# Fitting a minibinder to the strands of a minor capsid protein

A site built from beta strands poses a double chemical problem. Its exposed backbone needs hydrogen-bond partners once water is displaced, while the hydrophobic side chains alongside need a close-fitting cover. We meet this problem on a minor capsid protein from unclassified Caudoviricetes.

Here is the target: MARSEVNYIYDAAAAFRAPGLAALTADATLGTFALDKLVNVRPSSQRGKLASQEYDIVIVVESAVTPNADETYRVNAVVDGVTVGSLLLAGAGQYVLCLDAATIEKVAATHAEIALALDVSGTAPSIKLSAWIV

And here is our starting minibinder, 73 residues long: SDFSPEELEEVAKKFDSLEVREEPDKVRFRATFLGTTVRATVQKASLANKGGVIAYLAELADSRTALEAALNQ

Modelled complex:
């Protein structure tokens, strides 16, 4: 692992949305990920306690078009109806939304999930992206 | 450089920390606010459609208001 940058490799078991899917042209739920899969059962006796202090949601944008200069793309991370992270996407690239575990634990109910939601606006939005949690 | 140091300093006030590195075709940044860190490498052509990197970062910082509201509920 490079000291100045983490190499992110797609992991289908931790995915909100697989690469290669058709473009999205409207608001959508990209996917969900159960918080129970992030709990460290070795040394923890408390259910729901997250294993790390922070988690990275990697979002790879293959394309995001702005034919009318009014198109906007945003991804929100939501736990139990509470937005715990938000990211504005400008176009093709790699984006990392890093969530603080304390923030997630503050709002999460038992068996909560992280939902990743796409919010689009403008005249003719179209975006291809994939996303997973690390 | 597509922005001045003064423009960067002004937008940085909207974040708890902001680091920006400009490359010929890309901008790399790390922005932190309210326990959230965003890191990205973004093509300059894409940023031009958003009015440039400073305008993009200012709009990204609008996420702070929504997160403050959520955390204070």
């Amino acid at each position: 692992m490079a000291r100045s940058e983490v190499n992110y490799i797609y992991d289908a078991a931790a995915a909100f949305r697989a690469p290669g899917l058709a473009a999205l042209t409207a608001d959508a739920t990209l996917g969900t990920f159960a918080l129970d899969k992030l709990v460290n059962v070795r040394p923890s006796s408390q259910r729901g306690k997250l294993a790390s202090q922070e988690y990275d949601i990697v979002i790879v944008v293959e394309s995001a078009v702005t034919p009318n200069a009014d198109e906007t793309y945003r991804v929100n991370a939501v736990v139990d109806g509470v937005t715990v992270g938000s990211l504005l996407l400008a176009g093709a690239g790699q984006y990392v939304l890093c969530l603080d575990a304390a923030t997630i634990e503050k709002v999460a109910a038992t068996h909560a999930e992280i939902a990743l939601a796409l919010d689009v606006s403008g005249t003719a939005p179209s975006i291809k992206l994939s996303a997973w949690i690390v | 450089s597509d922005f001045s140091p003064e423009e960067l300093e002004e937008v940085a006030k909207k974040f708890d920390s902001l680091e920006v590195r400009e490359e010929p075709d890309k901008v790399r940044f790390r922005a932190t606010f309210l326990g959230t860190t965003v890191r990205a490498t973004v093509q300059k052509a894409s940023l031009a459609n958003k009015g440039g990197v400073i305008a993009y970062l200012a709009e990204l910082a609008d996420s702070r208001t929504a997160l403050e509201a959520a955390l204070n509920q």

The binder's third strand pairs with the target backbone at Gln94, Val96 and Cys98. Its second helix meets the target loop around Gly91, and its third helix lies along target residues Thr83 to Leu88.

Every structure and binding effect here comes from computation rather than measurement. Each trial alters the best design so far, our working design, and is compared with it.

## Threonine 37 to leucine, valine 38 to leucine, alanine 70 to glutamate

This triple substitution is predicted to reduce affinity sharply, so we leave it behind. In the binder's pairing strand, Thr37 bonds backbone to backbone with target Cys98 and Val38 rests on target Leu87, while helical Ala70 grazes target Val82 and Thr83. The variant cannot be placed reliably, so crowding along the strand is only a guess.

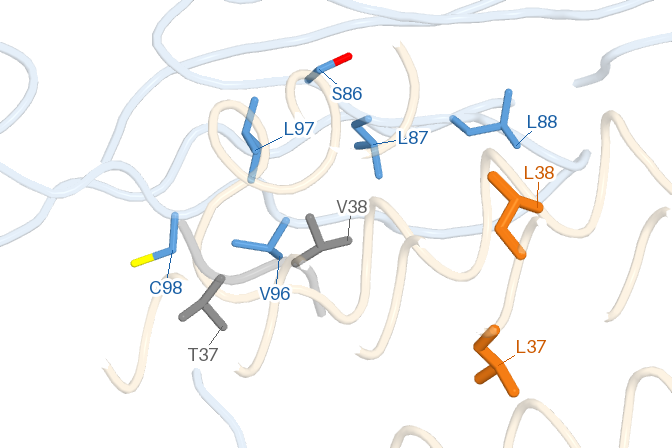
Threonine 37 to leucine and valine 38 to leucine, overlaid on the earlier pose near target Leu87 and Cys98, with old side chains gray, new ones orange and target residues blue. Dashes in these pictures mark polar contacts in a single prediction; some don't hold up in repeat predictions, and the text doesn't count them.

## Valine 42 to leucine, leucine 60 to valine, leucine 71 to phenylalanine

These changes are modelled as neutral for binding, and the working design stands. Binder positions 42 and 71 still cover target Tyr95 and Thr103 respectively, and Val60 settles against target Leu88. These hydrophobic contacts seem to tolerate different shapes.

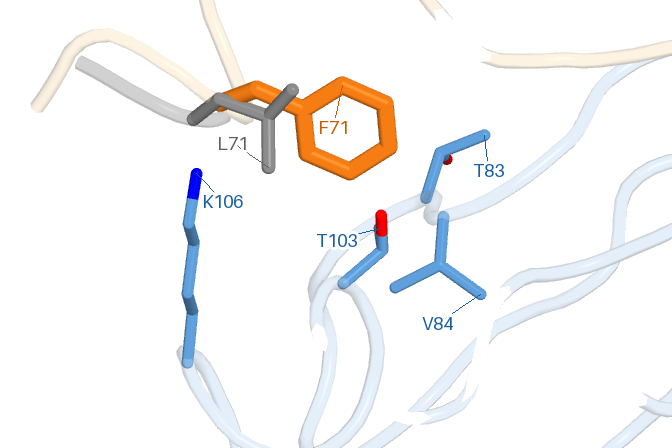
Leucine 71 to phenylalanine, beside target Val84 and Thr103.

## Tyrosine 56 to lysine

Predicted binding is impaired when tyrosine 56 becomes lysine, so tyrosine stays. From the third helix, it lies on target Leu88 and Ala90 and hydrogen-bonds to the Leu88 backbone. The variant has no dependable pose, but a flexible, charged chain is plausibly a poor replacement for that ring.

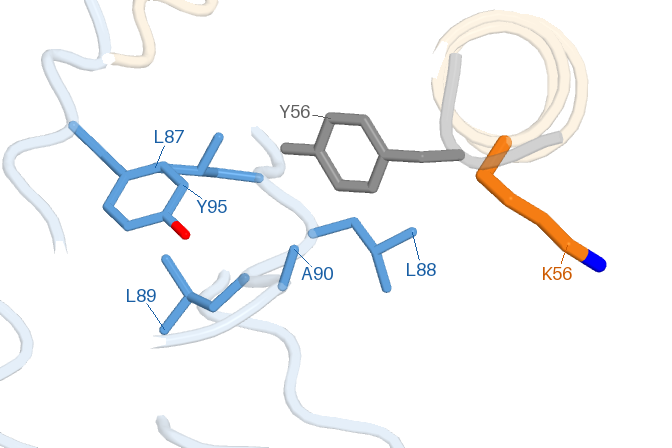
Tyrosine 56 to lysine, overlaid on the earlier pose near target Leu88 and Ala90.

## Leucine 60 to glutamine

The leucine 60 to glutamine substitution enhances computed affinity, and we carry it forward. Leucine, on the third helix, only skims target Ser86 through Leu88, whereas glutamine hydrogen-bonds to the backbone of both Ser86 and Leu88. Its amide probably satisfies polar groups that a hydrocarbon cannot.

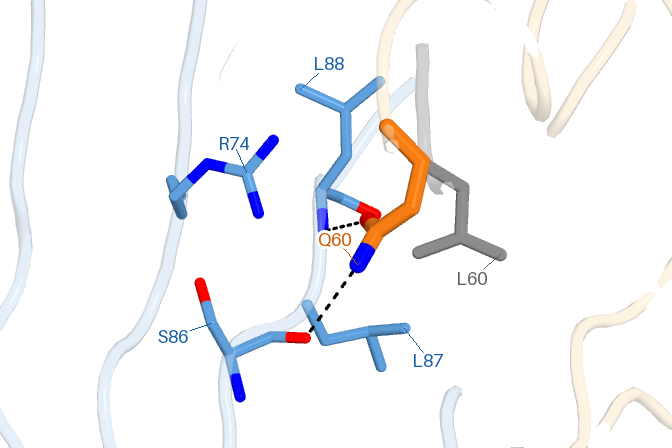
Leucine 60 to glutamine, facing target Ser86, Leu87 and Leu88.

## Glutamine 43 to proline

Glutamine 43 to proline is predicted to be neutral for binding, and we keep glutamine. It packs against target Gln94 and bonds to its backbone, while proline merely brushes target Ala92 and Gly93. Those contacts at the end of the pairing strand appear dispensable.

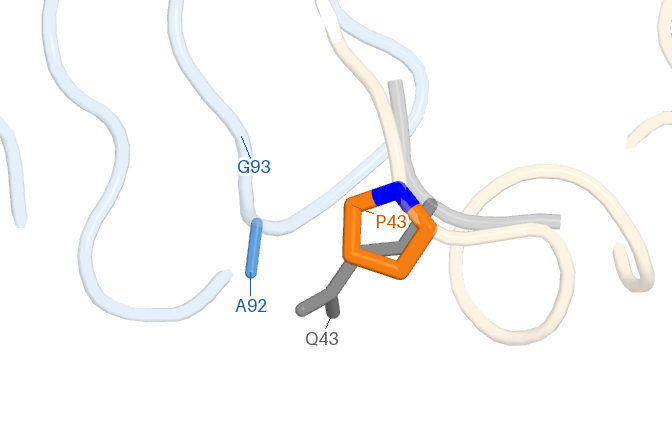
Glutamine 43 to proline, near target Ala92 and Gly93.

## Glutamate 59 to isoleucine

Modelled binding is impaired by glutamate 59 to isoleucine, so we retain glutamate. Either side chain reaches from the third helix to target Leu88, and the variant even adds hydrogen bonds elsewhere. The contacts don't explain this loss.

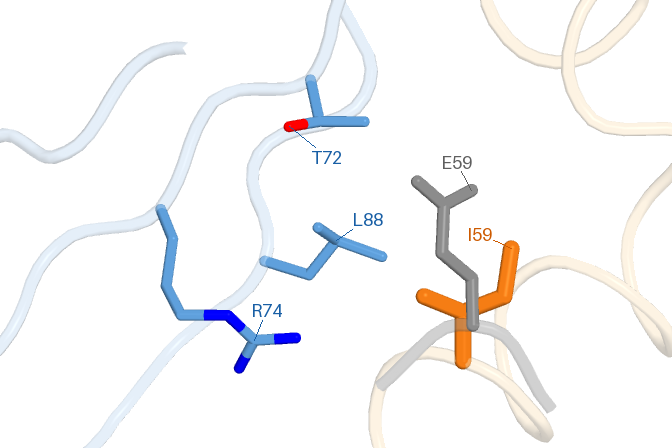
Glutamate 59 to isoleucine, beside target Arg74 and Leu88.

## Valine 42 to isoleucine, aspartate 62 to glutamate, alanine 70 to serine

These substitutions are neutral with respect to predicted affinity and are not adopted. Binder position 42 still meets target Tyr95, and position 62 still lacks a steady partner. The new Ser70 hydrogen-bonds to the backbone of target Thr83, without evident net benefit.

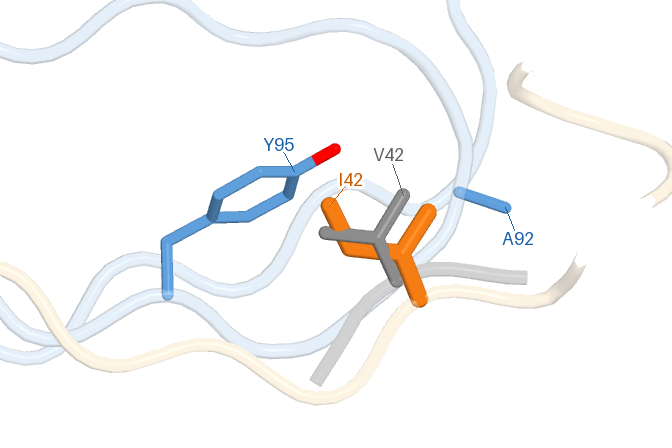
Valine 42 to isoleucine, near target Ala92 and Tyr95.

## Threonine 41 to tryptophan

Threonine 41 to tryptophan is computed to be neutral for binding, so threonine remains. In these models its backbone hydrogen bond shifts from target Val96 to Gln94, and the new ring lies over target Gly93 and Gln94. Strand pairing uses the main chain, which may explain this tolerance.

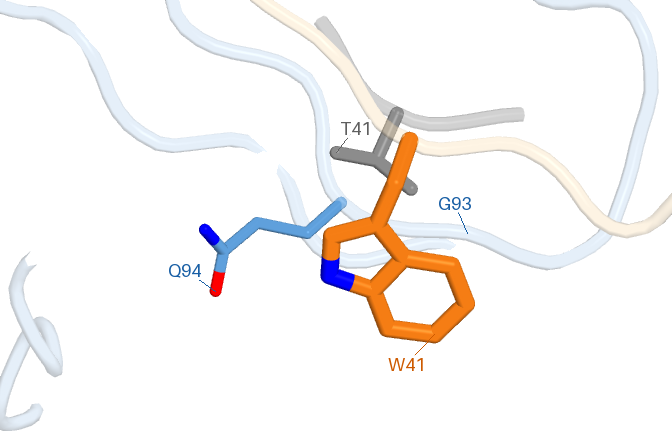
Threonine 41 to tryptophan, beside target Gly93 and Gln94.

## Alanine 66 to leucine

Expected binding is preserved with alanine 66 to leucine, and the working design is unchanged. Alanine, on the third helix, makes no lasting contact. Leucine just reaches target Asn76, Thr83 and Ser86, perhaps too lightly to matter.

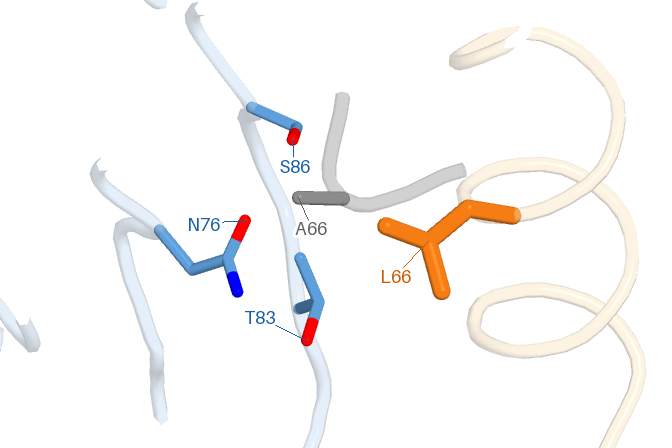
Alanine 66 to leucine, near target Asn76, Thr83 and Ser86.

## Threonine 36 to valine, alanine 40 to leucine, alanine 70 to serine

This combination greatly reduces predicted affinity, and we discard it. Binder position 36 remains in glancing contact, and Ser70 again bonds to target Thr83. Within the pairing strand, Ala40 sits on target Leu87, while leucine meets Tyr95 too. That bulk may strain the pairing, although this trial cannot isolate it.

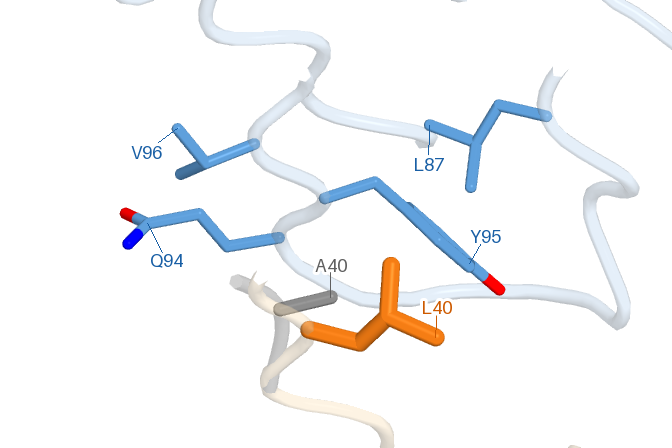
Alanine 40 to leucine, beside target Leu87 and Tyr95.

## Threonine 36 to valine, serine 46 to alanine, alanine 66 to isoleucine

Together, these are strongly favorable for modelled binding, and all enter the working design. On the second helix, Ser46 hydrogen-bonds to target Gly91 and Ala92 and touches Tyr95; alanine simply nestles against Gly91. Binder Ile66 gains packing against target Arg74, while Val36 lightly touches a wider patch around target Val84 and Leu97.

Meanwhile, the backbone of target Ser86 changes hydrogen-bond partner from binder Gln60 to Ser63. Better nonpolar fit may underlie the gain, since even arginine offers a hydrocarbon stem, but no single substitution can take the credit.

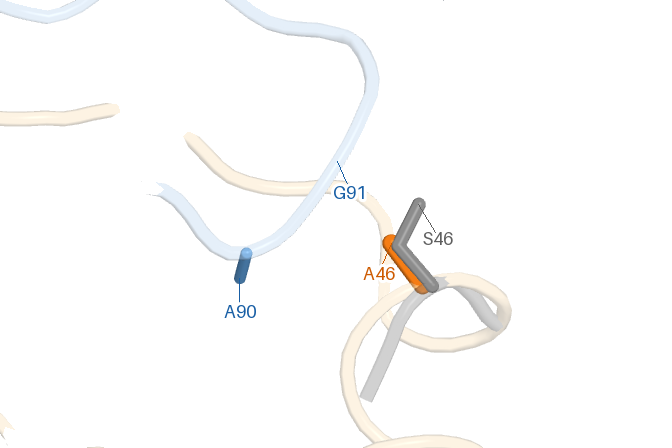
Serine 46 to alanine, near target Ala90 and Gly91.

## Glycine 35 to leucine, alanine 46 to leucine, glutamine 60 to glutamate

Predicted binding is severely impaired under this set, which we drop. Beforehand, binder Gly35 skirts target Cys98 and Asp100, Ala46 meets target Gly91, and Gln60 bonds to the backbone of target Leu88. Afterward, no trustworthy pose emerges. The leucines might crowd the interface, or glutamate might bury a charge while removing a hydrogen-bond donor.

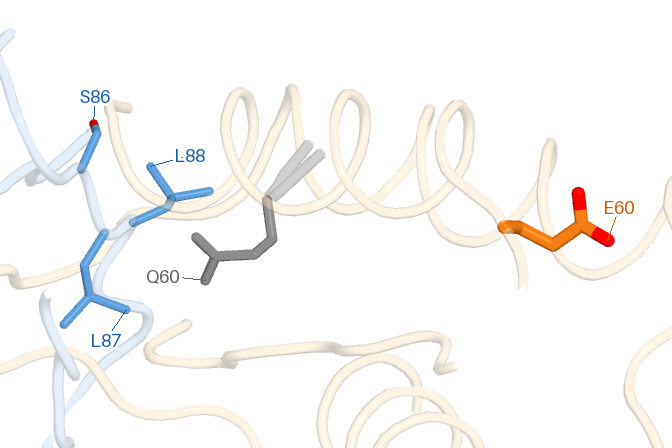
Glutamine 60 to glutamate, overlaid on the earlier pose near target Ser86 and Leu88.

## Alanine 40 to leucine, threonine 41 to isoleucine, glutamine 43 to proline

These strand substitutions reduce computed affinity steeply and are set aside. Binder position 40 shifts from target Tyr95 to Leu87, position 41 loses its backbone bond to target Gln94, and position 43 stays peripheral. Both variants containing Leu40 fare badly, which suggests limited room there without proving it.

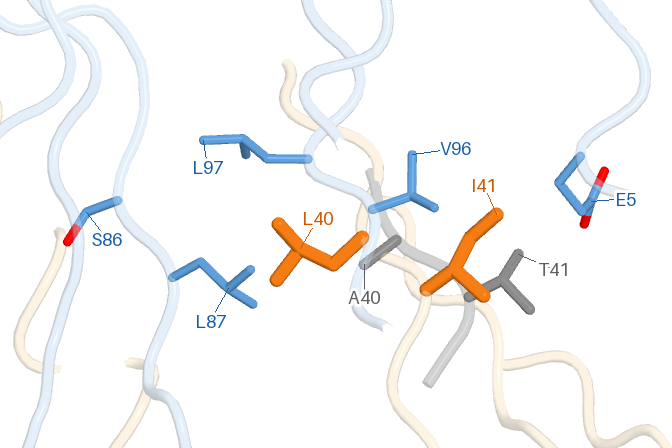
Alanine 40 to leucine and threonine 41 to isoleucine, near target Leu87 and Val96.

## Alanine 70 to serine

Alone, alanine 70 to serine is neutral for predicted binding, so alanine stays. Both touch target Thr83, and serine adds a hydrogen bond to its backbone. That bond may only repay the cost of taking the hydroxyl out of water.

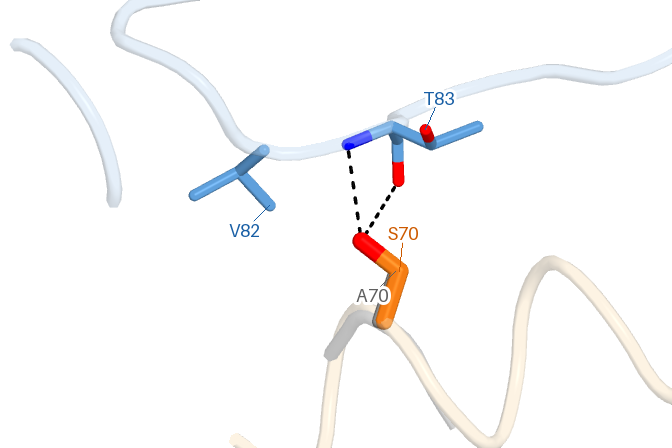
Alanine 70 to serine, beside target Val82 and Thr83.

## Valine 36 to tryptophan, arginine 39 to glutamine, glutamine 60 to methionine

Modelled binding is heavily impaired by these changes, and none is kept. Replacing binder Arg39 removes a salt bridge to target Asp56 and a hydrogen bond to target Tyr8; glutamine turns to target Arg3 and Ser4 instead. Binder Met60 touches target Leu88 but loses the bond to its backbone. These polar losses may outweigh the new packing of Trp36 against target Gly85, Ser86 and Leu97, though we cannot separate the effects.

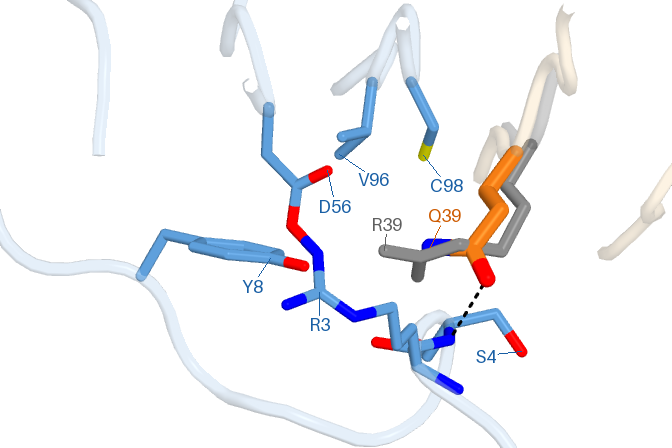
Arginine 39 to glutamine, among target Arg3, Ser4, Tyr8 and Asp56.

## Leucine 67 to valine

The leucine 67 to valine substitution is neutral with respect to expected affinity, and we keep leucine. Valine maintains this helix position's contact with target Val84 and adds Gly85, so a shorter hydrophobic group seems sufficient.

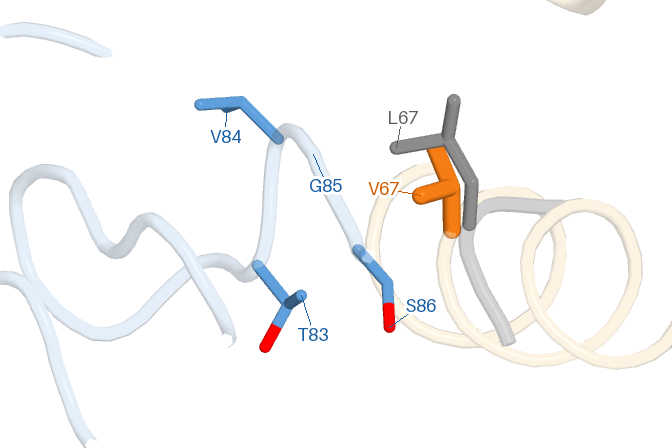
Leucine 67 to valine, near target Val84 and Gly85.

## Valine 42 to isoleucine, asparagine 49 to lysine, alanine 70 to serine

This set is predicted to be neutral for binding and is not carried forward. Binder Ile42 reaches target Ala90 as well as Tyr95, and Ser70 bonds to target Thr83, but Lys49 gives up asparagine's hydrogen bond to target Thr66. Small gains and losses may cancel.

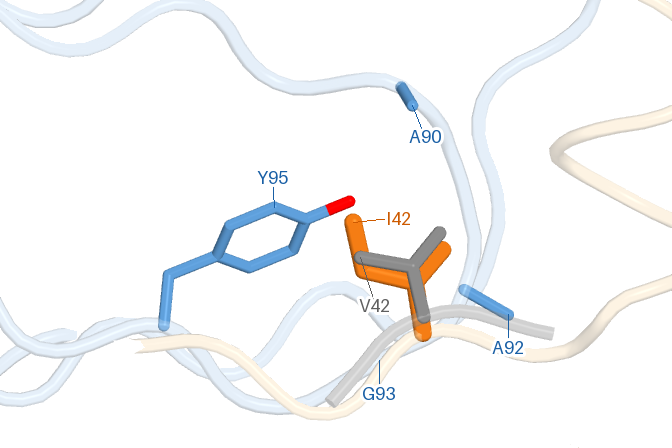
Valine 42 to isoleucine, beside target Ala90 and Tyr95.

## What this target asks of a binder

The best design overall combines leucine 60 to glutamine, threonine 36 to valine, serine 46 to alanine and alanine 66 to isoleucine. Its predicted binding is far better than at the start, and its interface is modelled with confidence.

Here is its sequence: SDFSPEELEEVAKKFDSLEVREEPDKVRFRATFLGVTVRATVQKAALANKGGVIAYLAEQADSRTILEAALNQ

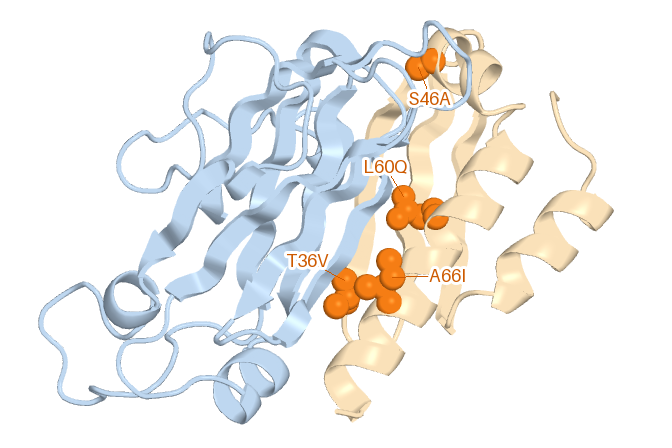
The final complex, with the target pale blue, the binder pale orange and the substituted side chains as orange spheres.

The predictions favor a binder strand, positions 37 to 41, paired with the target backbone. Along it they favor compact Val38 and Ala40, with Arg39 reaching target Asp56, followed by a medium hydrophobic residue at 42 against target Tyr95.

On the helices, they favor Tyr56 and Gln60, uncharged side chains that both cover target Leu88 and hydrogen-bond to its backbone, with glutamate preferred over isoleucine at 59. Binder Ser63 bonds to target Arg74 and Ser86, and hydrophobic residues at 67 and 71 extend the packing. Small Ala46 and branched Val36 and Ile66 are supported as a group.

They disfavor lysine at binder position 56. With less certainty, because these changes come in combinations, they warn against leucine at 35, 37, 38, 40 or 46, and against giving up Arg39 or Gln60. Extra contacts alone often bring no predicted gain, so look first for target backbone that lacks a partner, and then for side chains that fit the space available.